Mutations in a minibinder against a Streptomyces DUF4262 protein

The target is a DUF4262 domain-containing protein from Streptomyces.

Target sequence: MTAPALTASGLSERLPWHSMHHIHDPDSDGTEPPLTFTCGLAHRPGRAYELAVTGLGFWLALSILTKAAEQLVDDGLDPAEGMELDRVLNGRRVRLRRVLGHGVLPGVPTATRVWQVLTPDKWGRFPGDHHYDLPEWPQPLL

Starting binder sequence: GRRILAIAKQLPDGRLEVVAYAVEDDRPDEPVEVIRIIYDAGITDPELLSTDYDPDFIAAAIRTAQEGMAELIERERQQ

Co-folded model of the target and the binder:
């Protein structure tokens, strides 16, 4: 099996100087969903932000963050509240949300702008949507 | 309490390195390396970097570094 590093799928050669950080409490029994984020992407000229996702396992989170970062660059997009990206998940869109809190990413400077990548449920709804009030595993808003 | 921090970096030769750390709540600035996995042309056995942690925690660190792999593989098959 070609490893999930699947030709560096978790790290993009077009986005050098970054690492992917994933933190969770293994004993939380789901009460503290994982947090995954980029560290180092904000050093890029003109793209001073990091990306984050919550509630996903390590490899899926890495893939999502990598593909979101790549689409933003490839399509020449500046992140905006509610912006949807269609080249991150097969057949589905992800949505960007500006993180308003400071210091939410351990080890990232507290003033760094952070965009959360939201993934849809199986019905296409996102956390924060009026009807997204499901009792399933949450995708915490940062 | 303590948490697991997994960090993925691309090595200069293109391989992916994942290191899982133990992060104690009372020492959040002092992560301790627990395991290292270097992904090459296949699945590589984790390298144990610390003997200070119990087997259940080591197993959790390994699972963390592998979490989501099945979902990713399944999503890729839907292309």
């Amino acid at each position: 099996m070609t490893a999930p590093a699947l030709t560096a799928s978790g790290l993009s050669e077009r986005l050098p100087w970054h690492s992917m950080h994933h933190i969770h409490d293994p004993d939380s029994d789901g009460t503290e969903p994982p947090l995954t984020f980029t560290c180092g992407l904000a050093h890029r000229p003109g793209r001073a932000y990091e990306l984050a996702v919550t509630g996903l396992g390590f490899w899926l989170a890495l893939s999502i963050l990598t593909k979101a970062a790549e689409q933003l660059v490839d399509d020449g997009l500046d992140p905006a509240e509610g912006m949807e990206l269609d080249r991150v998940l097969n057949g589905r869109r992800v949505r960007l949300r500006r993180v308003l809190g400071h210091g939410v990413l351990p080890g990232v400077p507290t003033a760094t702008r952070v965009w959360q990548v939201l993934t849809p449920d199986k019905w296409g709804r996102f956390p924060g949507d009026h009807h997204y009030d499901l009792p399933e595993w949450p995708q915490p808003l940062l | 309490g303590r948490r697991i921090l997994a960090i993925a970096k691309q090595l200069p030769d293109g391989r992916l390195e994942v290191v899982a750390y133990a992060v104690e709540d009372d020492r959040p600035d002092e992560p301790v390396e627990v395991i290292r996995i270097i992904y090459d042309a296949g699945i590589t056995d984790p390298e144990l970097l610390s003997t200070d942690y119990d087997p259940d925690f080591i197993a959790a660190a390994i699972r963390t570094a592998q979490e989501g792999m099945a979902e990713l593989i399944e999503r890729e098959r839907q292309q």

All structures and effects on binding described here are computed, not measured.

The first design, I4L+I62V+R75L, leaves predicted affinity about level with the starting binder, which remains the baseline. In the binder's first strand, leucine 4 keeps isoleucine's backbone hydrogen bond to target H24 and its packing against target P26. In the binder's helix, position 62 has no lasting target contact and position 75 only grazes the surface, with either residue.

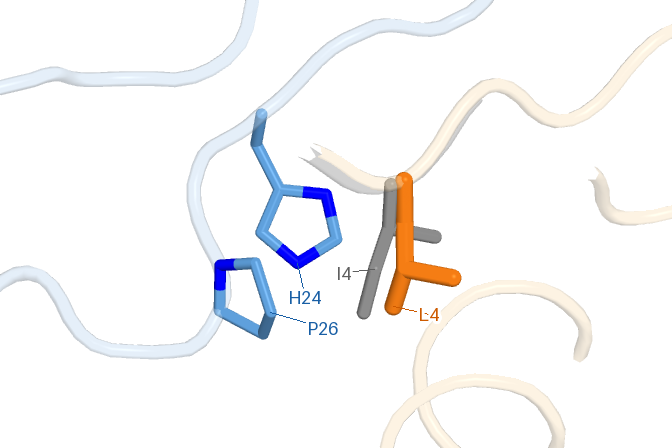
I4L beside target H24 and P26, with the old side chain gray, the new one orange and target residues blue. These views use one predicted model apiece and draw its polar contacts as dashes; only those that persist from model to model count as bonds in the text.

With R3A+L5A+Q10T, all in the first strand, predicted affinity is far lower. Binder R3 lies along target I23, H24 and D25 and forms a salt bridge with target E32, while binder L5 rests on target I23. The alanines scarcely reach this patch. T10 gains hydrogen bonding to the target backbone at S12 and L15, but the lost side-chain contacts probably outweigh it.

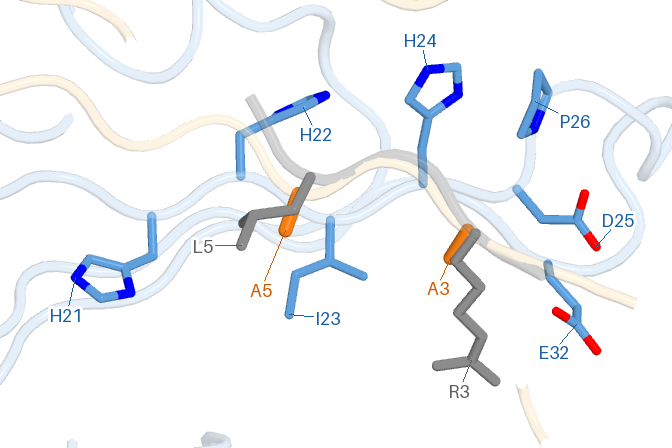
R3A and L5A with target H21 through P26 and E32.

Q66A, in the helix, is predicted to weaken binding. Glutamine only brushes target W59, and alanine loses that touch as the binder shifts position. So light a contact does not readily explain the result.

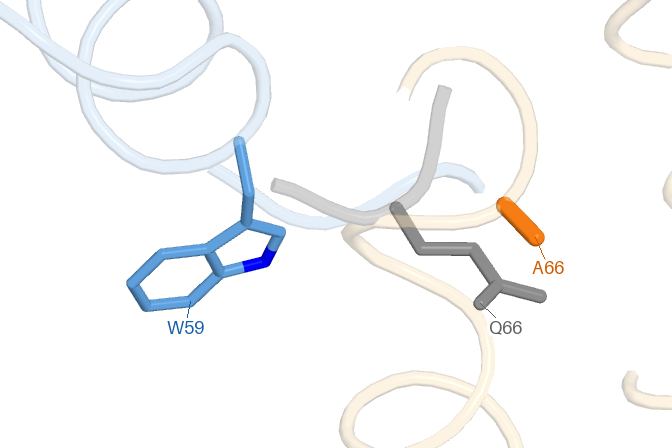
Q66A beside target W59.

I7K+A65L+R75K is predicted to be tolerated, with no clear gain, and is not kept. On the first strand, K7 packs against target H21 as isoleucine does, presumably through its hydrocarbon stem. In the helix, L65 retains a backbone hydrogen bond to target W59 and adds contact with target F58, while K75 meets target L89 and N90. Added contacts need not improve a design.

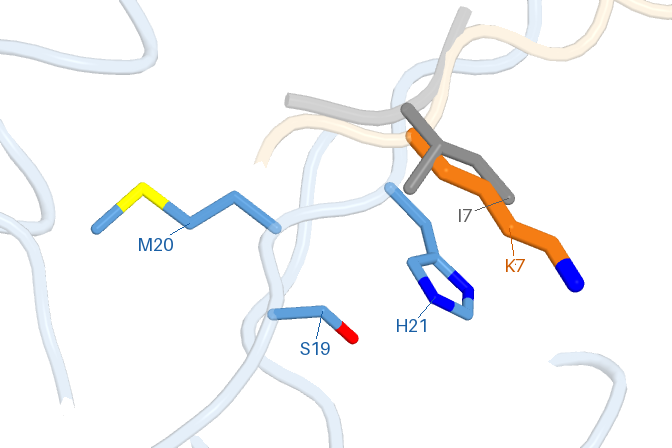
I7K with target S19, M20 and H21.

L5F sharply decreases predicted affinity. The phenylalanine still meets target I23 and also reaches target P106, but nearby binder R3 loses its packing on target H24 and its salt bridge with target E32. The larger, rigid ring may displace that arginine, which shares its face of the strand.

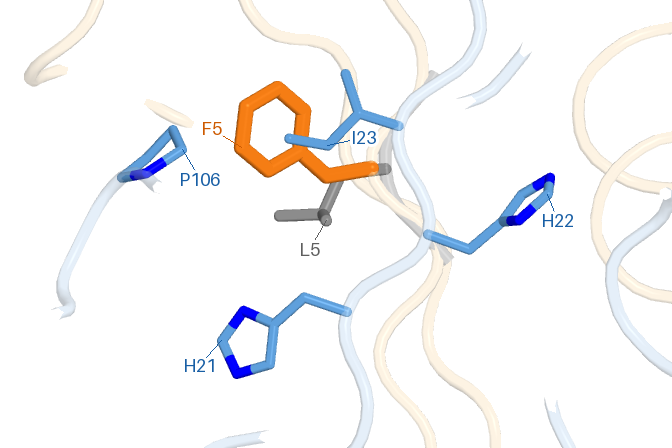
L5F with target H21, H22, I23 and P106.

E76D is computed to be about neutral, and the baseline stands. Shortening this acidic helix residue removes its salt bridge with target K67, suggesting that the pair contributes little, although new packing by binder L5 and Q10 could compensate.

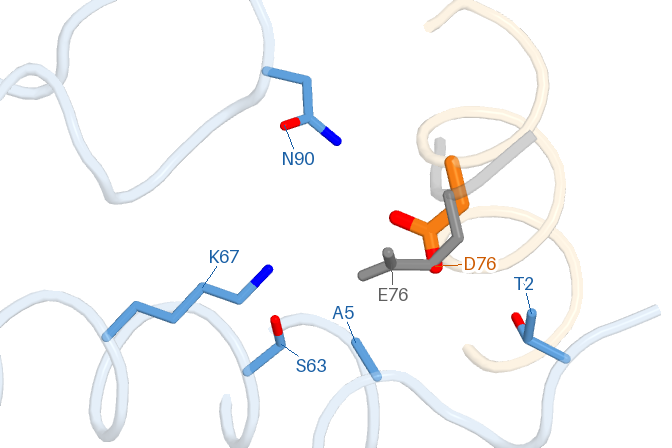
E76D with target residues including S63, K67 and N90.

V23Y, in the binder's second strand, is computed to be unfavorable. Valine has no stable target contact, and tyrosine only skims target I23. Meanwhile binder R3 stops packing on target H24 and D25, and binder L72 leaves target S63. The added bulk seems to disturb existing contacts while offering little itself.

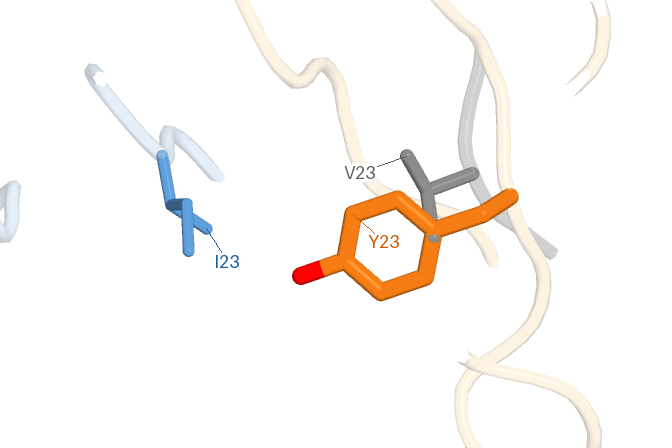
V23Y beside target I23.

Predicted affinity decreases with A65K. This helix position loses its backbone hydrogen bond to target W59, the binder shifts, and binder R3 and A60 give up packing along target H24 to P26. Leucine is accommodated here in an earlier combination, so lysine's charge is a likelier cause than size alone.

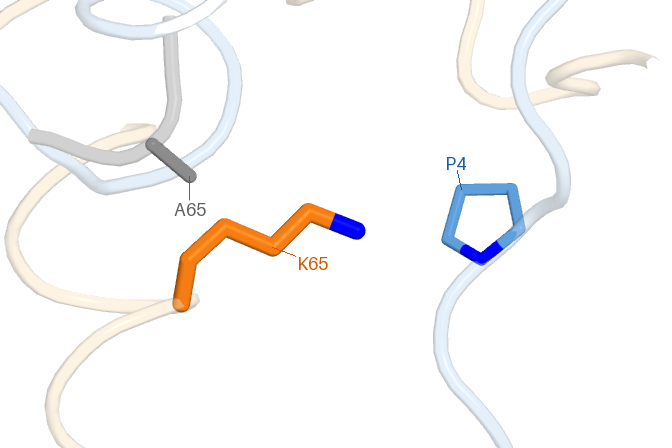
A65K near target P4, with the old binder overlaid on the new pose.

I4L+Y39S+M69R is predicted to strengthen binding and becomes the baseline. L4 keeps the backbone pairing with target H24 and now packs against that residue as well as target P26. Binder Y39, in a loop, and M69, in the helix, both lean on target W59, whereas their replacements make no lasting contact. The binder resettles: its R2 forms a salt bridge with target D27, its E67 hydrogen-bonds to the backbone of target F58, and its E71 hydrogen-bonds to target W59. Some second-strand packing is lost. The new seating may explain the gain, but no single mutation can be credited.

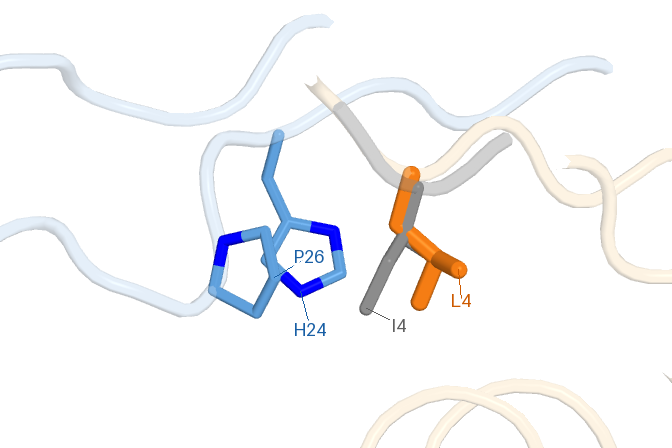
I4L with target H24 and P26.

Against this baseline, R3L+A8M+E71P is predicted to be severely damaging. The binder docks differently: its residue 8 pairs with target H18 instead of M20, and its residue 3 leaves target I23 and D25 for F58 and W59. P71 loses the glutamate's hydrogen bonds to target W59 and S63. Both the altered strand pairing and proline's tendency to disrupt helices could contribute.

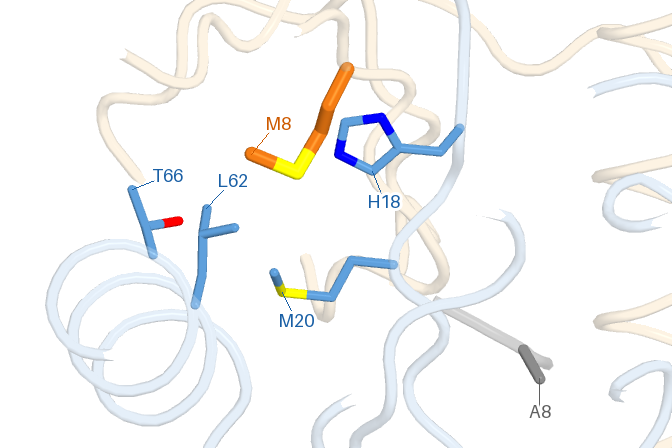
A8M with target H18, M20, L62 and T66, with the old binder overlaid on the new pose.

A6Y+P12L+E76Q gives much lower predicted affinity. Y6 preserves the backbone bond to target H22 and the contact with target F58, and adds packing on that histidine. However, the binder moves, separating its F57 and A60 from target P26 and its R2 from target D27. Binder positions 12 and 76 have little or no contact, so crowding by tyrosine is a plausible, unisolated cause.

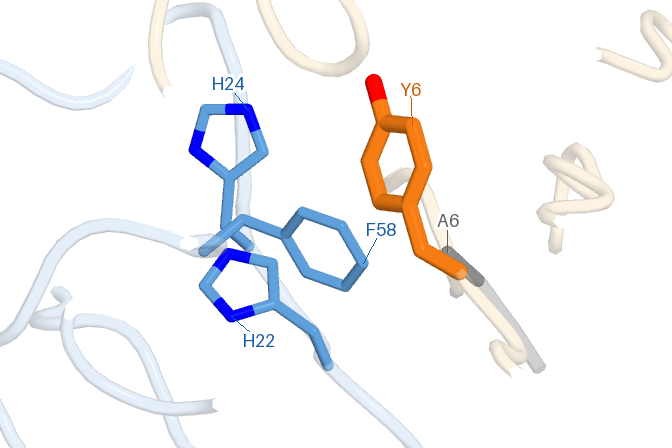
A6Y with target H22, H24 and F58.

A8V is predicted to weaken binding. Valine maintains the backbone bond to target M20 and adds packing on target W17 and F58, so the contacts do not explain the loss. A branched side chain may fit less comfortably here than alanine.

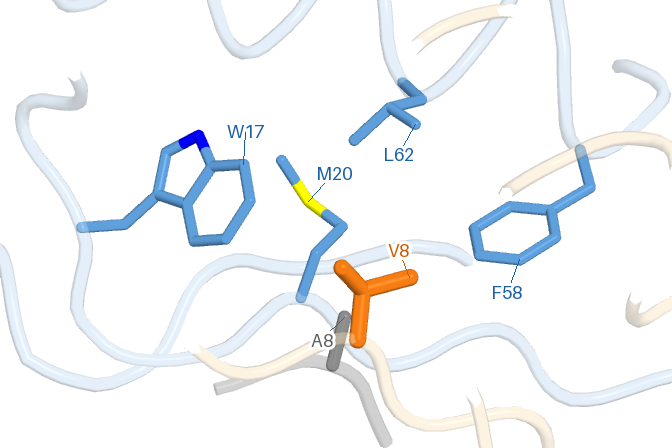
A8V with target W17, M20, F58 and L62.

For L72K, in the helix, predicted affinity is lower. Leucine sits against hydrophobic target W17 and L62, while lysine lies against target S63. The binder shifts, losing the recently gained polar contacts of its R2, E67 and E71. A charged group probably suits the nonpolar patch poorly.

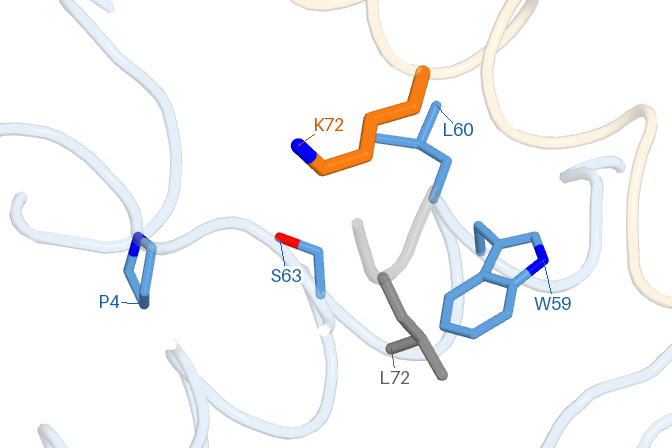
L72K with target P4, W59, L60 and S63, with the old binder overlaid on the new pose.

I7E+V18G+E67Y is computed to be highly unfavorable. No reliable binding arrangement emerges, so the new contacts are unknown. In the baseline, binder I7 packs on target H21, binder V18 grazes target F58, and binder E67 hydrogen-bonds to that phenylalanine's backbone. Losing the carboxylate could matter, as could loosening the second strand with glycine or placing an acid at position 7.

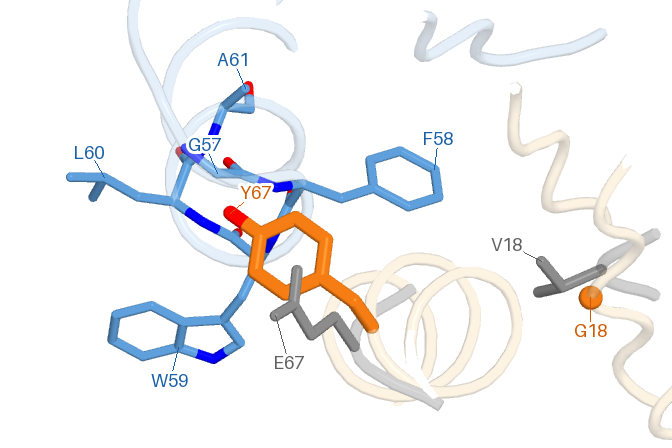
E67Y and V18G near target G57 through A61, with the variant overlaid on the baseline pose.

Predicted affinity decreases steeply with I7D+T64I+E67R, and again the binder cannot be placed with confidence. The mutations replace residues that pack on target H21, H24 and W59, respectively. This design shares with the preceding one an acid at binder position 7 and the loss of E67, but neither separates their effects.

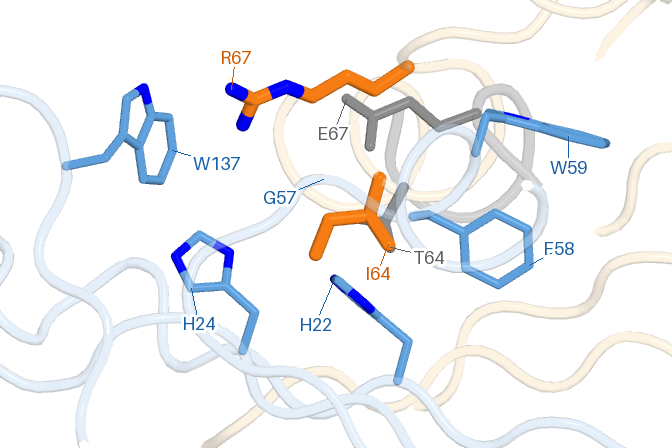
T64I and E67R with target residues including H22, H24, F58 and W59.

E71F increases predicted affinity and is carried forward. Glutamate at this helix position hydrogen-bonds to target W59 and S63; phenylalanine gives up those bonds and lies against L62, S63 and T66 of the target helix. A broad nonpolar ring may cover this surface without the cost of stripping water from a charge. Binder Q10 gains backbone pairing with target H18, and binder E67 adds a bond to the backbone of target W59, although binder L72 and R75 lose some packing.

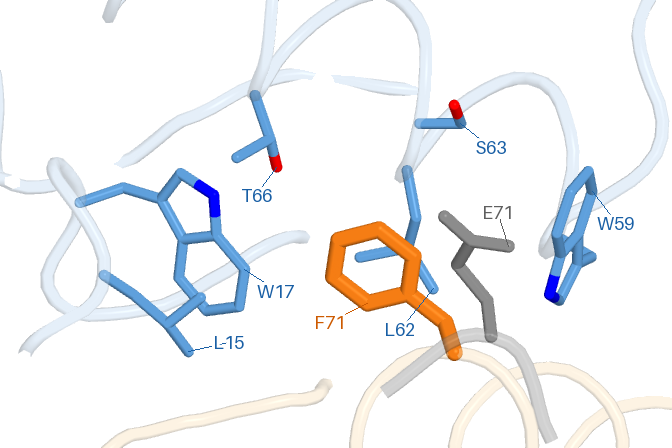
E71F with target residues including W59, L62, S63 and T66.

T64Q+E67Y+F71V is predicted to weaken binding greatly, leaving no dependable model of the complex. It alters the helix contacts together: binder T64 against target H24 and F58, binder E67 at the backbone of target F58 and W59, and binder F71 along the target helix. Their individual shares are unresolved.

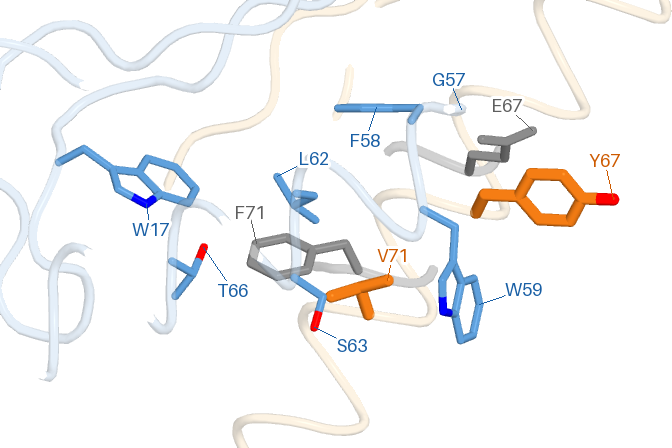
F71V and E67Y with target residues including F58, W59, L62, S63 and T66.

The best design overall carries I4L+Y39S+M69R+E71F, with higher predicted affinity than the start and a confidently modelled interface.

Final binder sequence: GRRLLAIAKQLPDGRLEVVAYAVEDDRPDEPVEVIRIISDAGITDPELLSTDYDPDFIAAAIRTAQEGRAFLIERERQQ

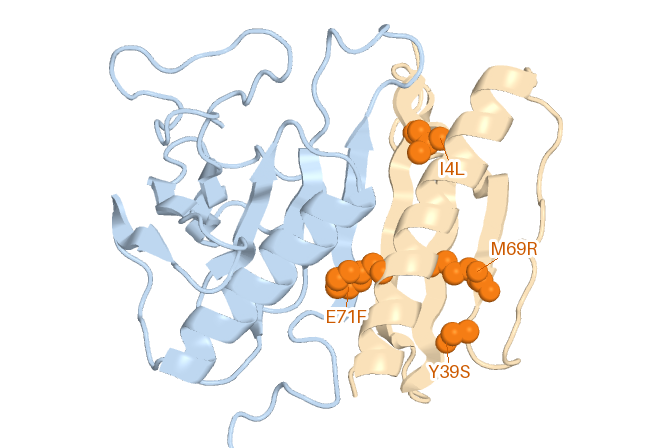
The final complex, with the target pale blue, the binder pale orange and side chains that differ from the start as orange spheres.

The predictions favor a binder strand whose backbone at positions 4, 6, 8 and 10 pairs with target H24, H22, M20 and H18. Along it, they favor arginines at 2 and 3 facing target D27 and E32, aliphatic residues at 4 and 5, and alanine at 8 and probably 6. In the binder helix, the preferred arrangement has F57 and A60 on target P26, T64 against target H24 and F58, glutamate at 67 bonding to the target backbone, and phenylalanine at 71 covering target L62, S63 and T66. Support for R3, T64 and E67 comes from contacts and combined mutations only. The predictions disfavor aromatic bulk at binder positions 5 and 23, valine at 8, alanine at 66, and lysine at 65 or 72, and less certainly an acid at 7 or proline at 71.